Student: The target is the Act minimal PKS acyl carrier protein from Amycolatopsis cihanbeyliensis: MRTFTFADLQDALDASLGAGNAIPLYEHNLDTTYDELGVDSLTLYELVTRIQDNFAVAVTDDQVDQMTTPRRTLDTVNARLADGAETTA

The starting nanobody, numbered sequentially along its chain, is: QVQLVESGGGLVQAGGSLRLSCAASGNILRLLRVGWYRQTPGSQRELVATILLSFGSSAGNTNYVDSVKGRFTISGDNAKNTVYLQMSSLKPEDTAVYYCNLYGWNSASRRLGEYWGQGTQVTVSS

Predicted starting complex, target first:
């Protein structure tokens, strides 16, 4: 079963921000909101788009609305990956 | 398909005012970042104003090119999928084709998309 890791999230965030705008993630800021981290709504939706493409998962609008922190992002994506592993098209 | 409809351009005397509107078709976009750009013949399209919208809010962080600060105000209305540029104290230098630019989340495709209008002419006579 594929897992969406902390490193995967950092990679996707780096790609969404572009090379001059790094926002490093650490264990201590996983519960910090994206607003507080300086990740705006546009970057967040770019991040979601990239995750969906790279991991072949789909998230709903309500799930994106609840992705207020890096930890919630990890939990949501991993929950969707677990659902996909039980359901093969 | 998402299409943008721009309106509000035209001819106005220096010192006058215009309100540009840009409406996105359909109810499937959540507007995230909206901007107005302008272009004169022989030049690259230049940024005029942007507004970064939050979830469910029409208020957001704005940014303006220096030459329009204090004269132009950008705003958005997510309920109407519409963005506005209120232009006041217009100068002949503001004469250009104005283009709206929208970044929106498309709920049907679950993807972020970028959309451009076809442009509306603003002419400021001296």
């Amino acid at each position: 079963m594929r897992t969406f890791t902390f490193a995967d999230l950092q990679d996707a965030l780096d790609a969404s921000l572009g090379a001059g705008n790094a926002i490093p993630l650490y264990e201590h800021n996983l519960d910090t909101t994206y607003d507080e981290l300086g990740v705006d709504s546009l970057t967040l939706y770019e991040l979601v788009t990239r995750i969906q493409d790279n991991f072949a998962v789909a998230v709903t609008d309500d799930q994106v609305d609840q992705m207020t922190t890096p930890r919630r992002t990890l939990d949501t994506v991993n929950a969707r990956l677990a659902d996909g592993a039980e359901t093969t098209a | 398909q998402v299409q943008l409809v721009e309106s509000g351009g035209g001819l106005v005397q220096a010192g006058g005012s215009l309100r540009l509107s840009c409406a996105a078709s359909g109810n499937i976009l959540r507007l995230l970042r909206v901007g107005w750009y302008r272009q004169t013949p022989g030049s690259q399209r230049e940024l005029v104003a942007t507004i970064l919208l939050s979830f469910g809010s029409s208020a957001g962080n704005t940014n303006y090119v220096d030459s329009v600060k204090g004269r132009f105000t950008i705003s958005g209305d997510n309920a109407k999928n519409t963005v506005y540029l209120q232009m006041s104290s217009l100068k002949p230098e503001d004469t250009a084709v104005y283009y709206c630019n929208l970044y929106g989340w498309n709920s049907a495709s679950r993807r972020l998309g970028e959309y451009w209008g076809q442009g509306t002419q603003v002419t400021v006579s001296s």

Tutor: Every structure and outcome here is a prediction, with no affinity measurements behind it.

Student: The first design makes F55->Y, Y103->S, S107->Y and R111->T in the nanobody. What do the old residues touch?

Tutor: F55 in CDR2 rests on target L44 and Y45. In CDR3, Y103 meets target L42, S107 hydrogen-bonds to D61, and R111 lies against T49 while forming a salt bridge with D53. Predicted affinity falls sharply, and no reliable pose emerges. Losing that charge pair may contribute, but the four replacements cannot be separated.

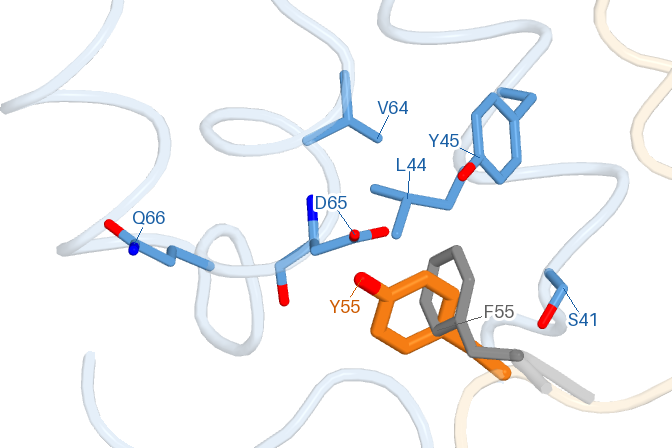
F55->Y, overlaid on the earlier pose near target L44 and Y45, with old side chains gray, new ones orange and target residues blue. Each close-up shows one of several predicted models, with close polar atoms joined by dashes; a bond that most other predictions lack is treated as absent in the text.

Student: What about R30->N with R111->K?

Tutor: R30 in CDR1 packs against and hydrogen-bonds to target Y45, and pairs with D65; R111 pairs with D53. This design ranks worse, with an uncertain pose. Asparagine drops a charge, and lysine keeps one but lacks arginine's broad hydrogen-bonding head. Either could matter.

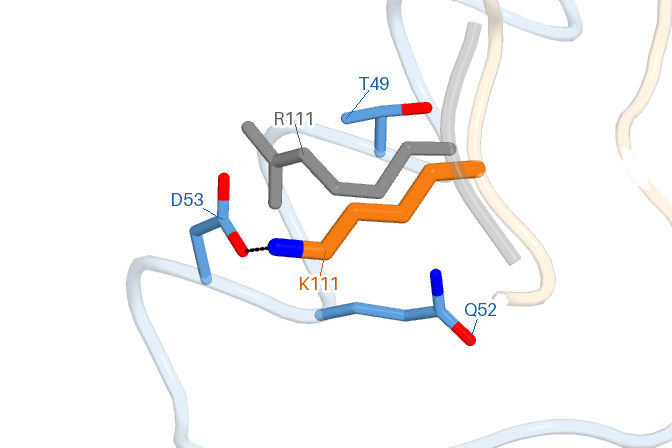
R111->K beside target T49, Q52 and D53.

Student: And R30->Y, L52->Q, S54->F and F55->W?

Tutor: R30 holds target Y45 and D65. In CDR2, L52 leans on target D40, S54 grazes S41, and F55 covers L44 and Y45. Predicted affinity is about unchanged, so the start remains the reference. Y30 still reaches both partners, suggesting a hydrogen bond to D65 can replace the salt bridge. Q52 hydrogen-bonds to target D40 and touches L42, W55 covers D40, S41 and L44, and F54 finds no lasting partner.

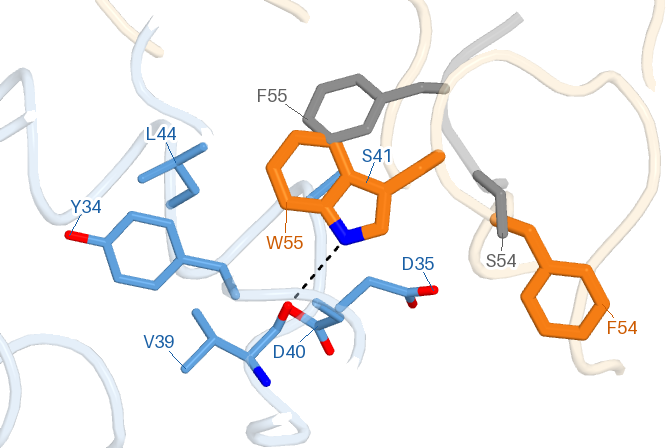
F55->W and S54->F near target D40, S41 and L44, with the old binder overlaid on the new pose.

Student: How do L32->I, S54->N, W105->Y and R111->I fare?

Tutor: L32 in CDR1 sits against target L42 and Y45. W105 in CDR3 packs on Y45 and V48 and hydrogen-bonds to D61. S54 skims S41, and R111 pairs with D53. The modelled interaction gets weaker, and its geometry is unclear. Disturbing two hydrophobic contacts and a salt bridge together is a plausible cause.

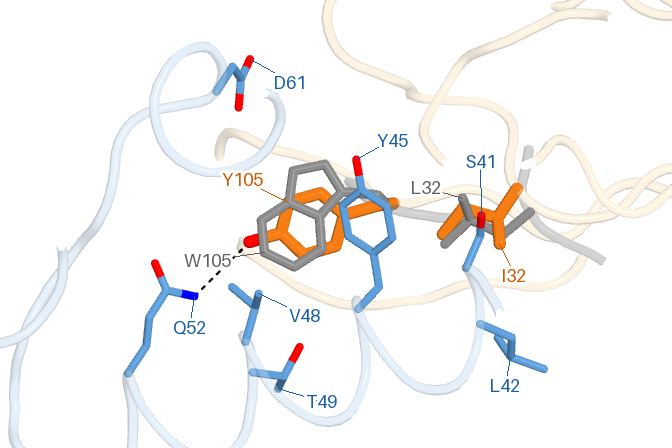
W105->Y and L32->I near target L42, Y45, V48 and D61.

Student: Suppose we take L32->G and R111->L.

Tutor: These replace the leucine on target L42 and Y45 and the arginine at T49 and D53. Predicted affinity is far lower, with no dependable pose. Glycine offers no side chain for packing and leucine no charge, so both probably cost something.

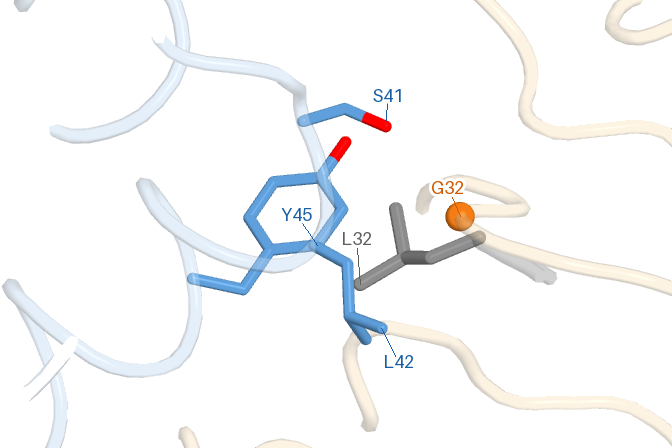
L32->G beside target S41, L42 and Y45.

Student: What happens with L52->K, L53->F, Y103->E and S107->K?

Tutor: Their starting partners are target D40, S41 (faintly), L42 and D61, respectively. The design ranks about level with the reference. K52 forms a salt bridge with D40, F53 makes a backbone hydrogen bond to S41, and E103 still touches L42. K107 only packs against D61, and W105 loses its bond there. Gains and losses may cancel.

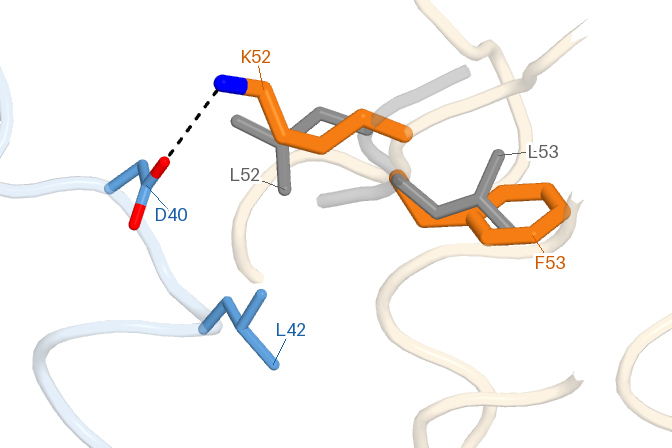
L52->K and L53->F near target D40 and L42.

Student: And L32->M with L52->S?

Tutor: L32 contacts target L42 and Y45, while L52 contacts D40. Predicted affinity falls, and the binder's placement is uncertain. Flexible methionine may fit less snugly than leucine, and serine may be too small.

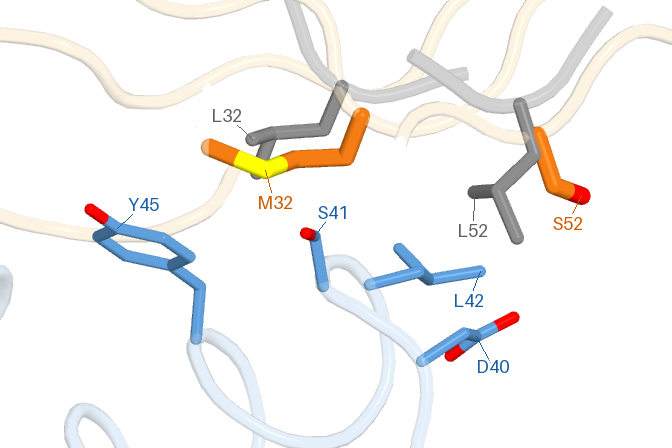
L32->M and L52->S near target D40, L42 and Y45.

Student: What about L32->Y and L112->W?

Tutor: Both leucines touch target L42. L32 also meets Y45, while L112 in CDR3 meets E46 and makes a backbone hydrogen bond to T49. The design ranks far worse. There is no trustworthy pose, but two large rings could crowd the surface around L42.

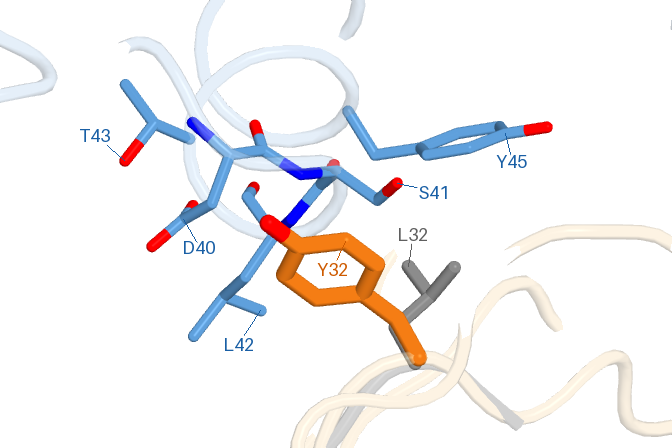
L32->Y, overlaid on the earlier pose near target L42 and Y45.

Student: Now L52->S, W105->S, R110->T and R111->N?

Tutor: L52 touches target D40, and W105 spans Y45, V48 and D61. R110 has a backbone hydrogen bond to Q52, and R111 pairs with D53. The modelled interaction gets much weaker, without a clear pose. Small polar residues probably cannot replace so much packing surface and charge.

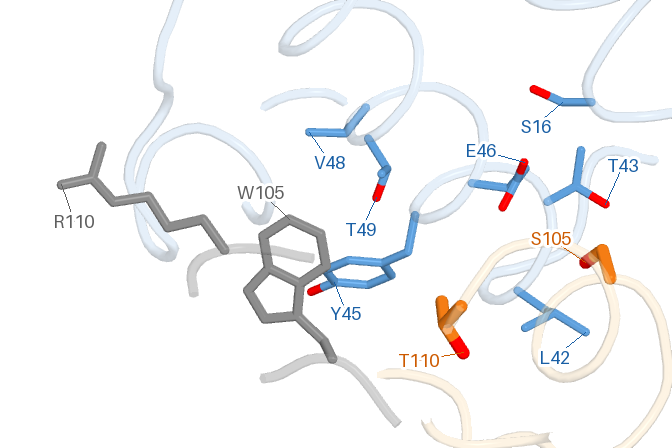
W105->S and R110->T, overlaid on the earlier pose near target Y45, V48 and T49.

Student: How about L53->F with S107->Y?

Tutor: L53 only brushes target S41, and S107 hydrogen-bonds to D61. Predicted affinity rises, and this becomes the reference. F53 makes a backbone hydrogen bond to S41, Y107 packs against D61, and F55 gains contact with D40. CDR2 may sit better, though both replacements have also appeared in designs that did not improve.

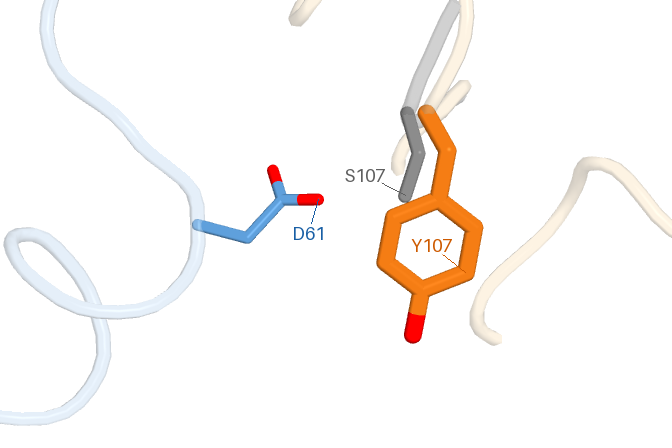
S107->Y beside target D61.

Student: From there, what do R30->T and F55->W do?

Tutor: R30 engages target Y45 and D65; F55 now covers D40, S41 and L44. The design ranks worse. W55 extends to Y34, D35 and V39, hydrogen-bonding to the V39 backbone, but T30 has no steady partner. Unlike tyrosine, threonine seems too short, and the wider tryptophan contact apparently cannot compensate.

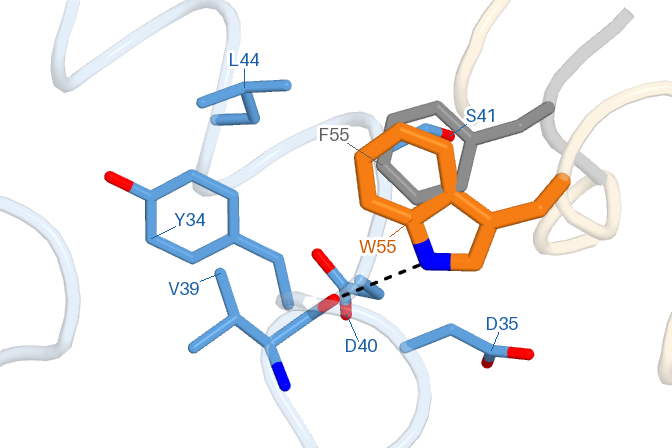
F55->W among target Y34, D35, V39, D40, S41 and L44.

Student: And L32->F with L112->F?

Tutor: Both leucines lie on target L42 and Y45, with L112 also reaching E46 and T49. Predicted affinity falls steeply, and no pose is convincing. These rings are fully nonpolar, so shape or bulk is the likelier problem.

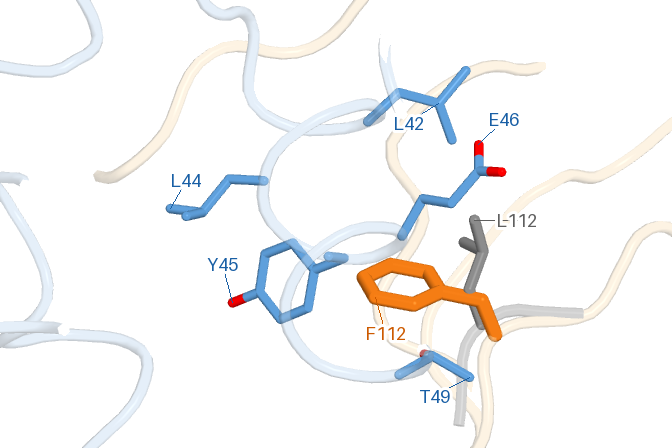
L112->F, overlaid on the earlier pose near target L42, Y45 and E46.

Student: What about S54->K, F55->I, Y107->S and L112->I?

Tutor: S54 has no steady contact. F55 covers target D40, S41 and L44, Y107 rests on D61, and L112 meets L42, Y45, E46 and T49. The modelled interaction gets stronger, so this is the new reference. I55 adds Y34 and V39, and F53 now bonds backbone to backbone with S41. I112 keeps its packing but loses the T49 bond, while K54 and S107 make only glancing contacts. Isoleucine may suit the patch around L44, though the credit is shared.

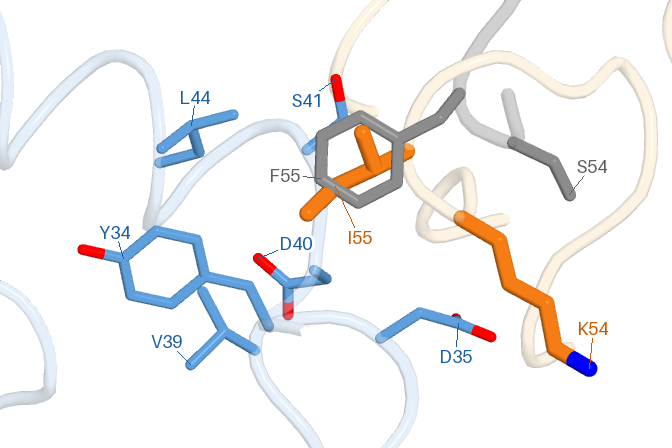
F55->I and S54->K near target Y34, D35, V39, S41 and L44.

Student: Then L32->I and S107->G?

Tutor: L32 now touches target S41, L42 and Y45; S107 just reaches D61. Predicted affinity is lower. I32 loses S41, G107 has no steady contact, and binder R33 and L52 both leave L42, although some contacts form elsewhere. Branching nearer the backbone may disturb the fit, or glycine may loosen CDR3.

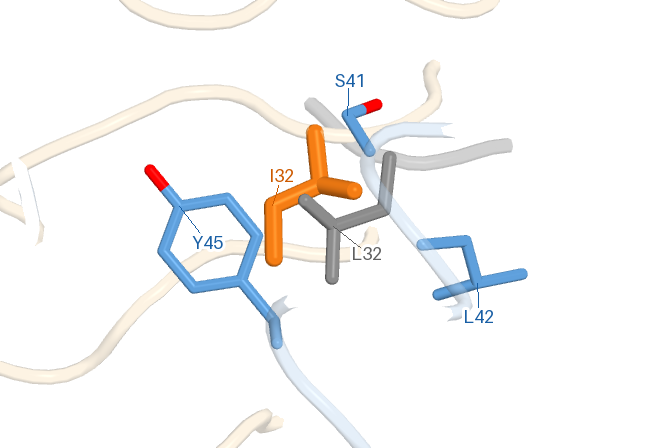
L32->I beside target S41, L42 and Y45.

Student: What of K54->N with I55->Y?

Tutor: K54 skims target D35 and S41, and I55 packs against Y34, V39, D40, S41 and L44. This ranks far worse. Both new residues make backbone hydrogen bonds to S41, but Y55 leaves Y34, V39 and D40 for T68 and the V64 backbone. Binder R110 also loses a salt bridge with D61. Since tryptophan can occupy the original patch, size alone is an unlikely explanation; tyrosine's hydroxyl may favor a different placement.

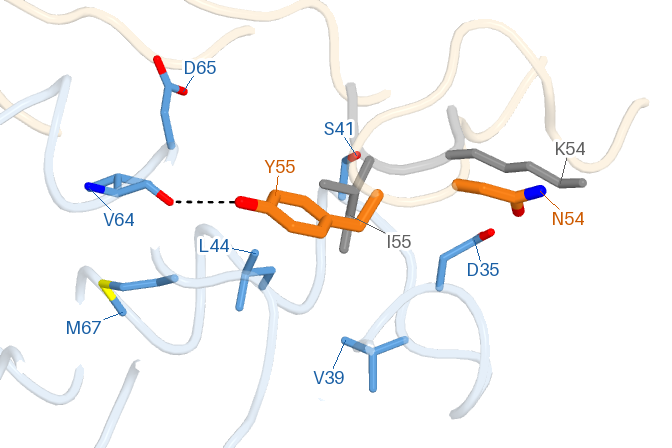
I55->Y and K54->N near target S41, L44 and V64.

Student: And L32->F, W105->N, R110->S and R111->H?

Tutor: L32 and W105 both pack on target Y45. W105 and R110 engage D61, R110 also bonds to the V59 backbone, and R111 pairs with D53. Predicted affinity is much lower, and the pose is unresolved. Altering the packing while removing two positive charges likely suits this acidic surface poorly.

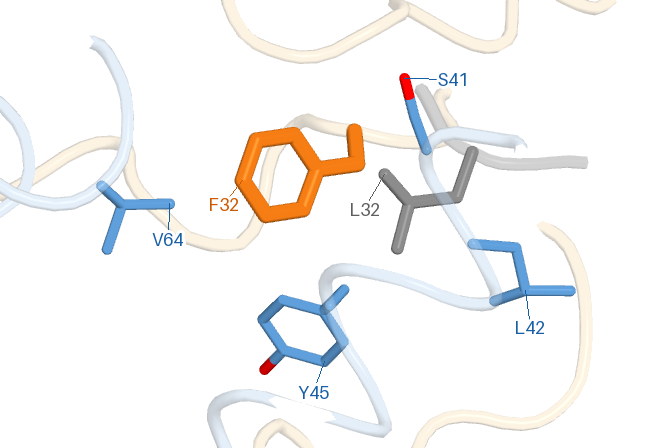
L32->F near target S41, L42, Y45 and V64.

Student: How do I28->N and L52->V compare?

Tutor: I28 in CDR1 has no lasting target contact, and L52 touches target D40 and L42. Predicted affinity is higher, making this the reference. N28 stays free and V52 keeps only D40. R30 trades packing on Y45 for a hydrogen bond to it and touches D61, while F53 gains another bond to S41. The loops may settle differently, but the contacts don't clearly explain the gain.

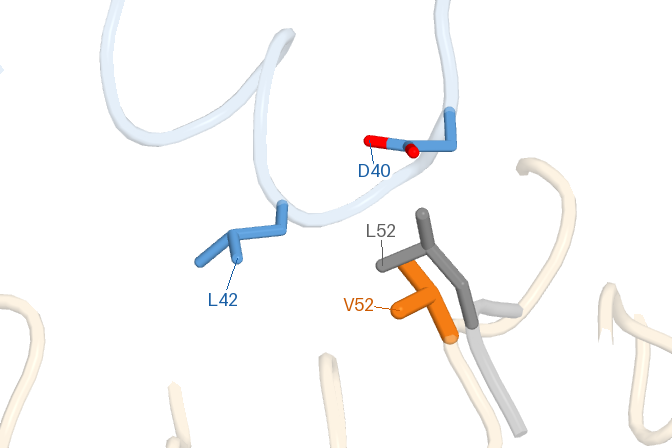
L52->V beside target D40 and L42.

Student: What about L32->F, K54->S, I55->L and R111->Y?

Tutor: L32 meets target S41, L42 and Y45. K54 and I55 make backbone hydrogen bonds to S41, I55 covers the L44 patch, and R111 pairs with D53. The modelled interaction gets far weaker, with no reliable pose. Replacements at 32 and 111 have accompanied losses before, so this says little about leucine at 55.

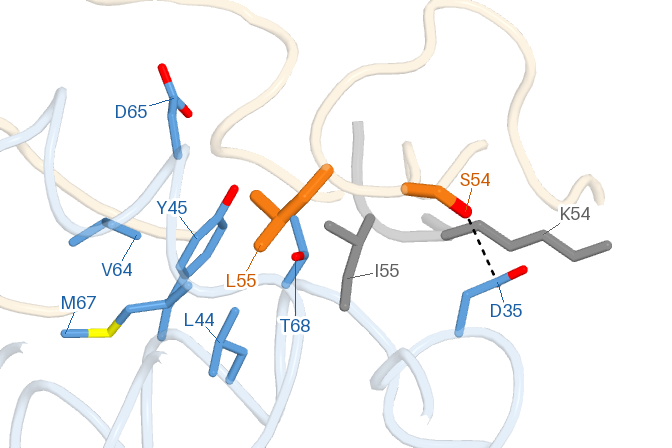
I55->L and K54->S near target D35, L44 and Y45.

Student: And W105->Y with R111->V?

Tutor: W105 packs on target Y45 and hydrogen-bonds to D61, while R111 pairs with D53. The design ranks worse. Y105 keeps Y45 but bonds to Q52 instead, V111 has no steady partner, and R110 loses the V59 backbone. Giving up bonds to both aspartates is the likely cost.

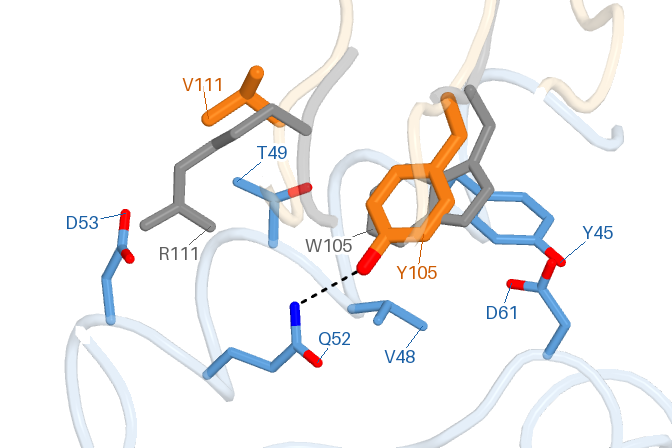
W105->Y and R111->V near target Y45, Q52, D53 and D61.

Student: Which design is best overall?

Tutor: The one carrying I28->N, L52->V, L53->F, S54->K, F55->I and L112->I. It ranks far better than the start, with a moderately confident predicted interface: QVQLVESGGGLVQAGGSLRLSCAASGNNLRLLRVGWYRQTPGSQRELVATIVFKIGSSAGNTNYVDSVKGRFTISGDNAKNTVYLQMSSLKPEDTAVYYCNLYGWNSASRRIGEYWGQGTQVTVSS

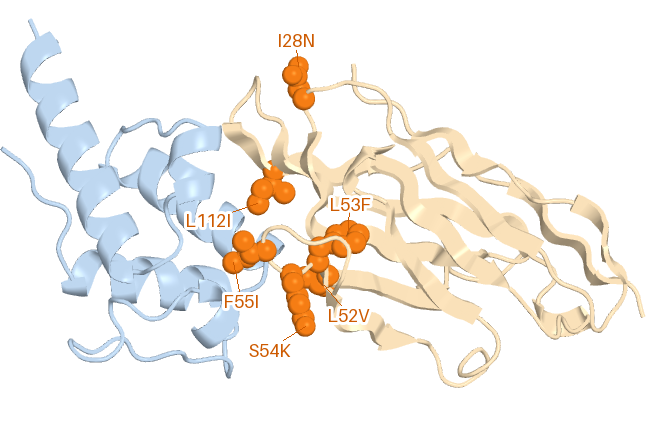
The final complex, with the target pale blue, the binder pale orange and side chains that differ from the start as orange spheres.

Student: So what does this target want from a binder?

Tutor: The predictions favor a closely fitted hydrophobic center on target L42 and Y45, supplied by binder L32, W105 and leucine or isoleucine at 112. Around it, they favor R30 pairing with target D65, R111 with D53, and W105 hydrogen-bonding to D61. In CDR2, they favor valine at 52, isoleucine at 55 against target Y34, V39, D40 and L44, and backbone hydrogen bonds from positions 53 to 55 to S41.

They disfavor replacing L32, W105 or R111, short side chains at 30, tyrosine at 55, and aromatic rings at 32 and 112 together. Every design changes several residues at once, so each preference remains an inference.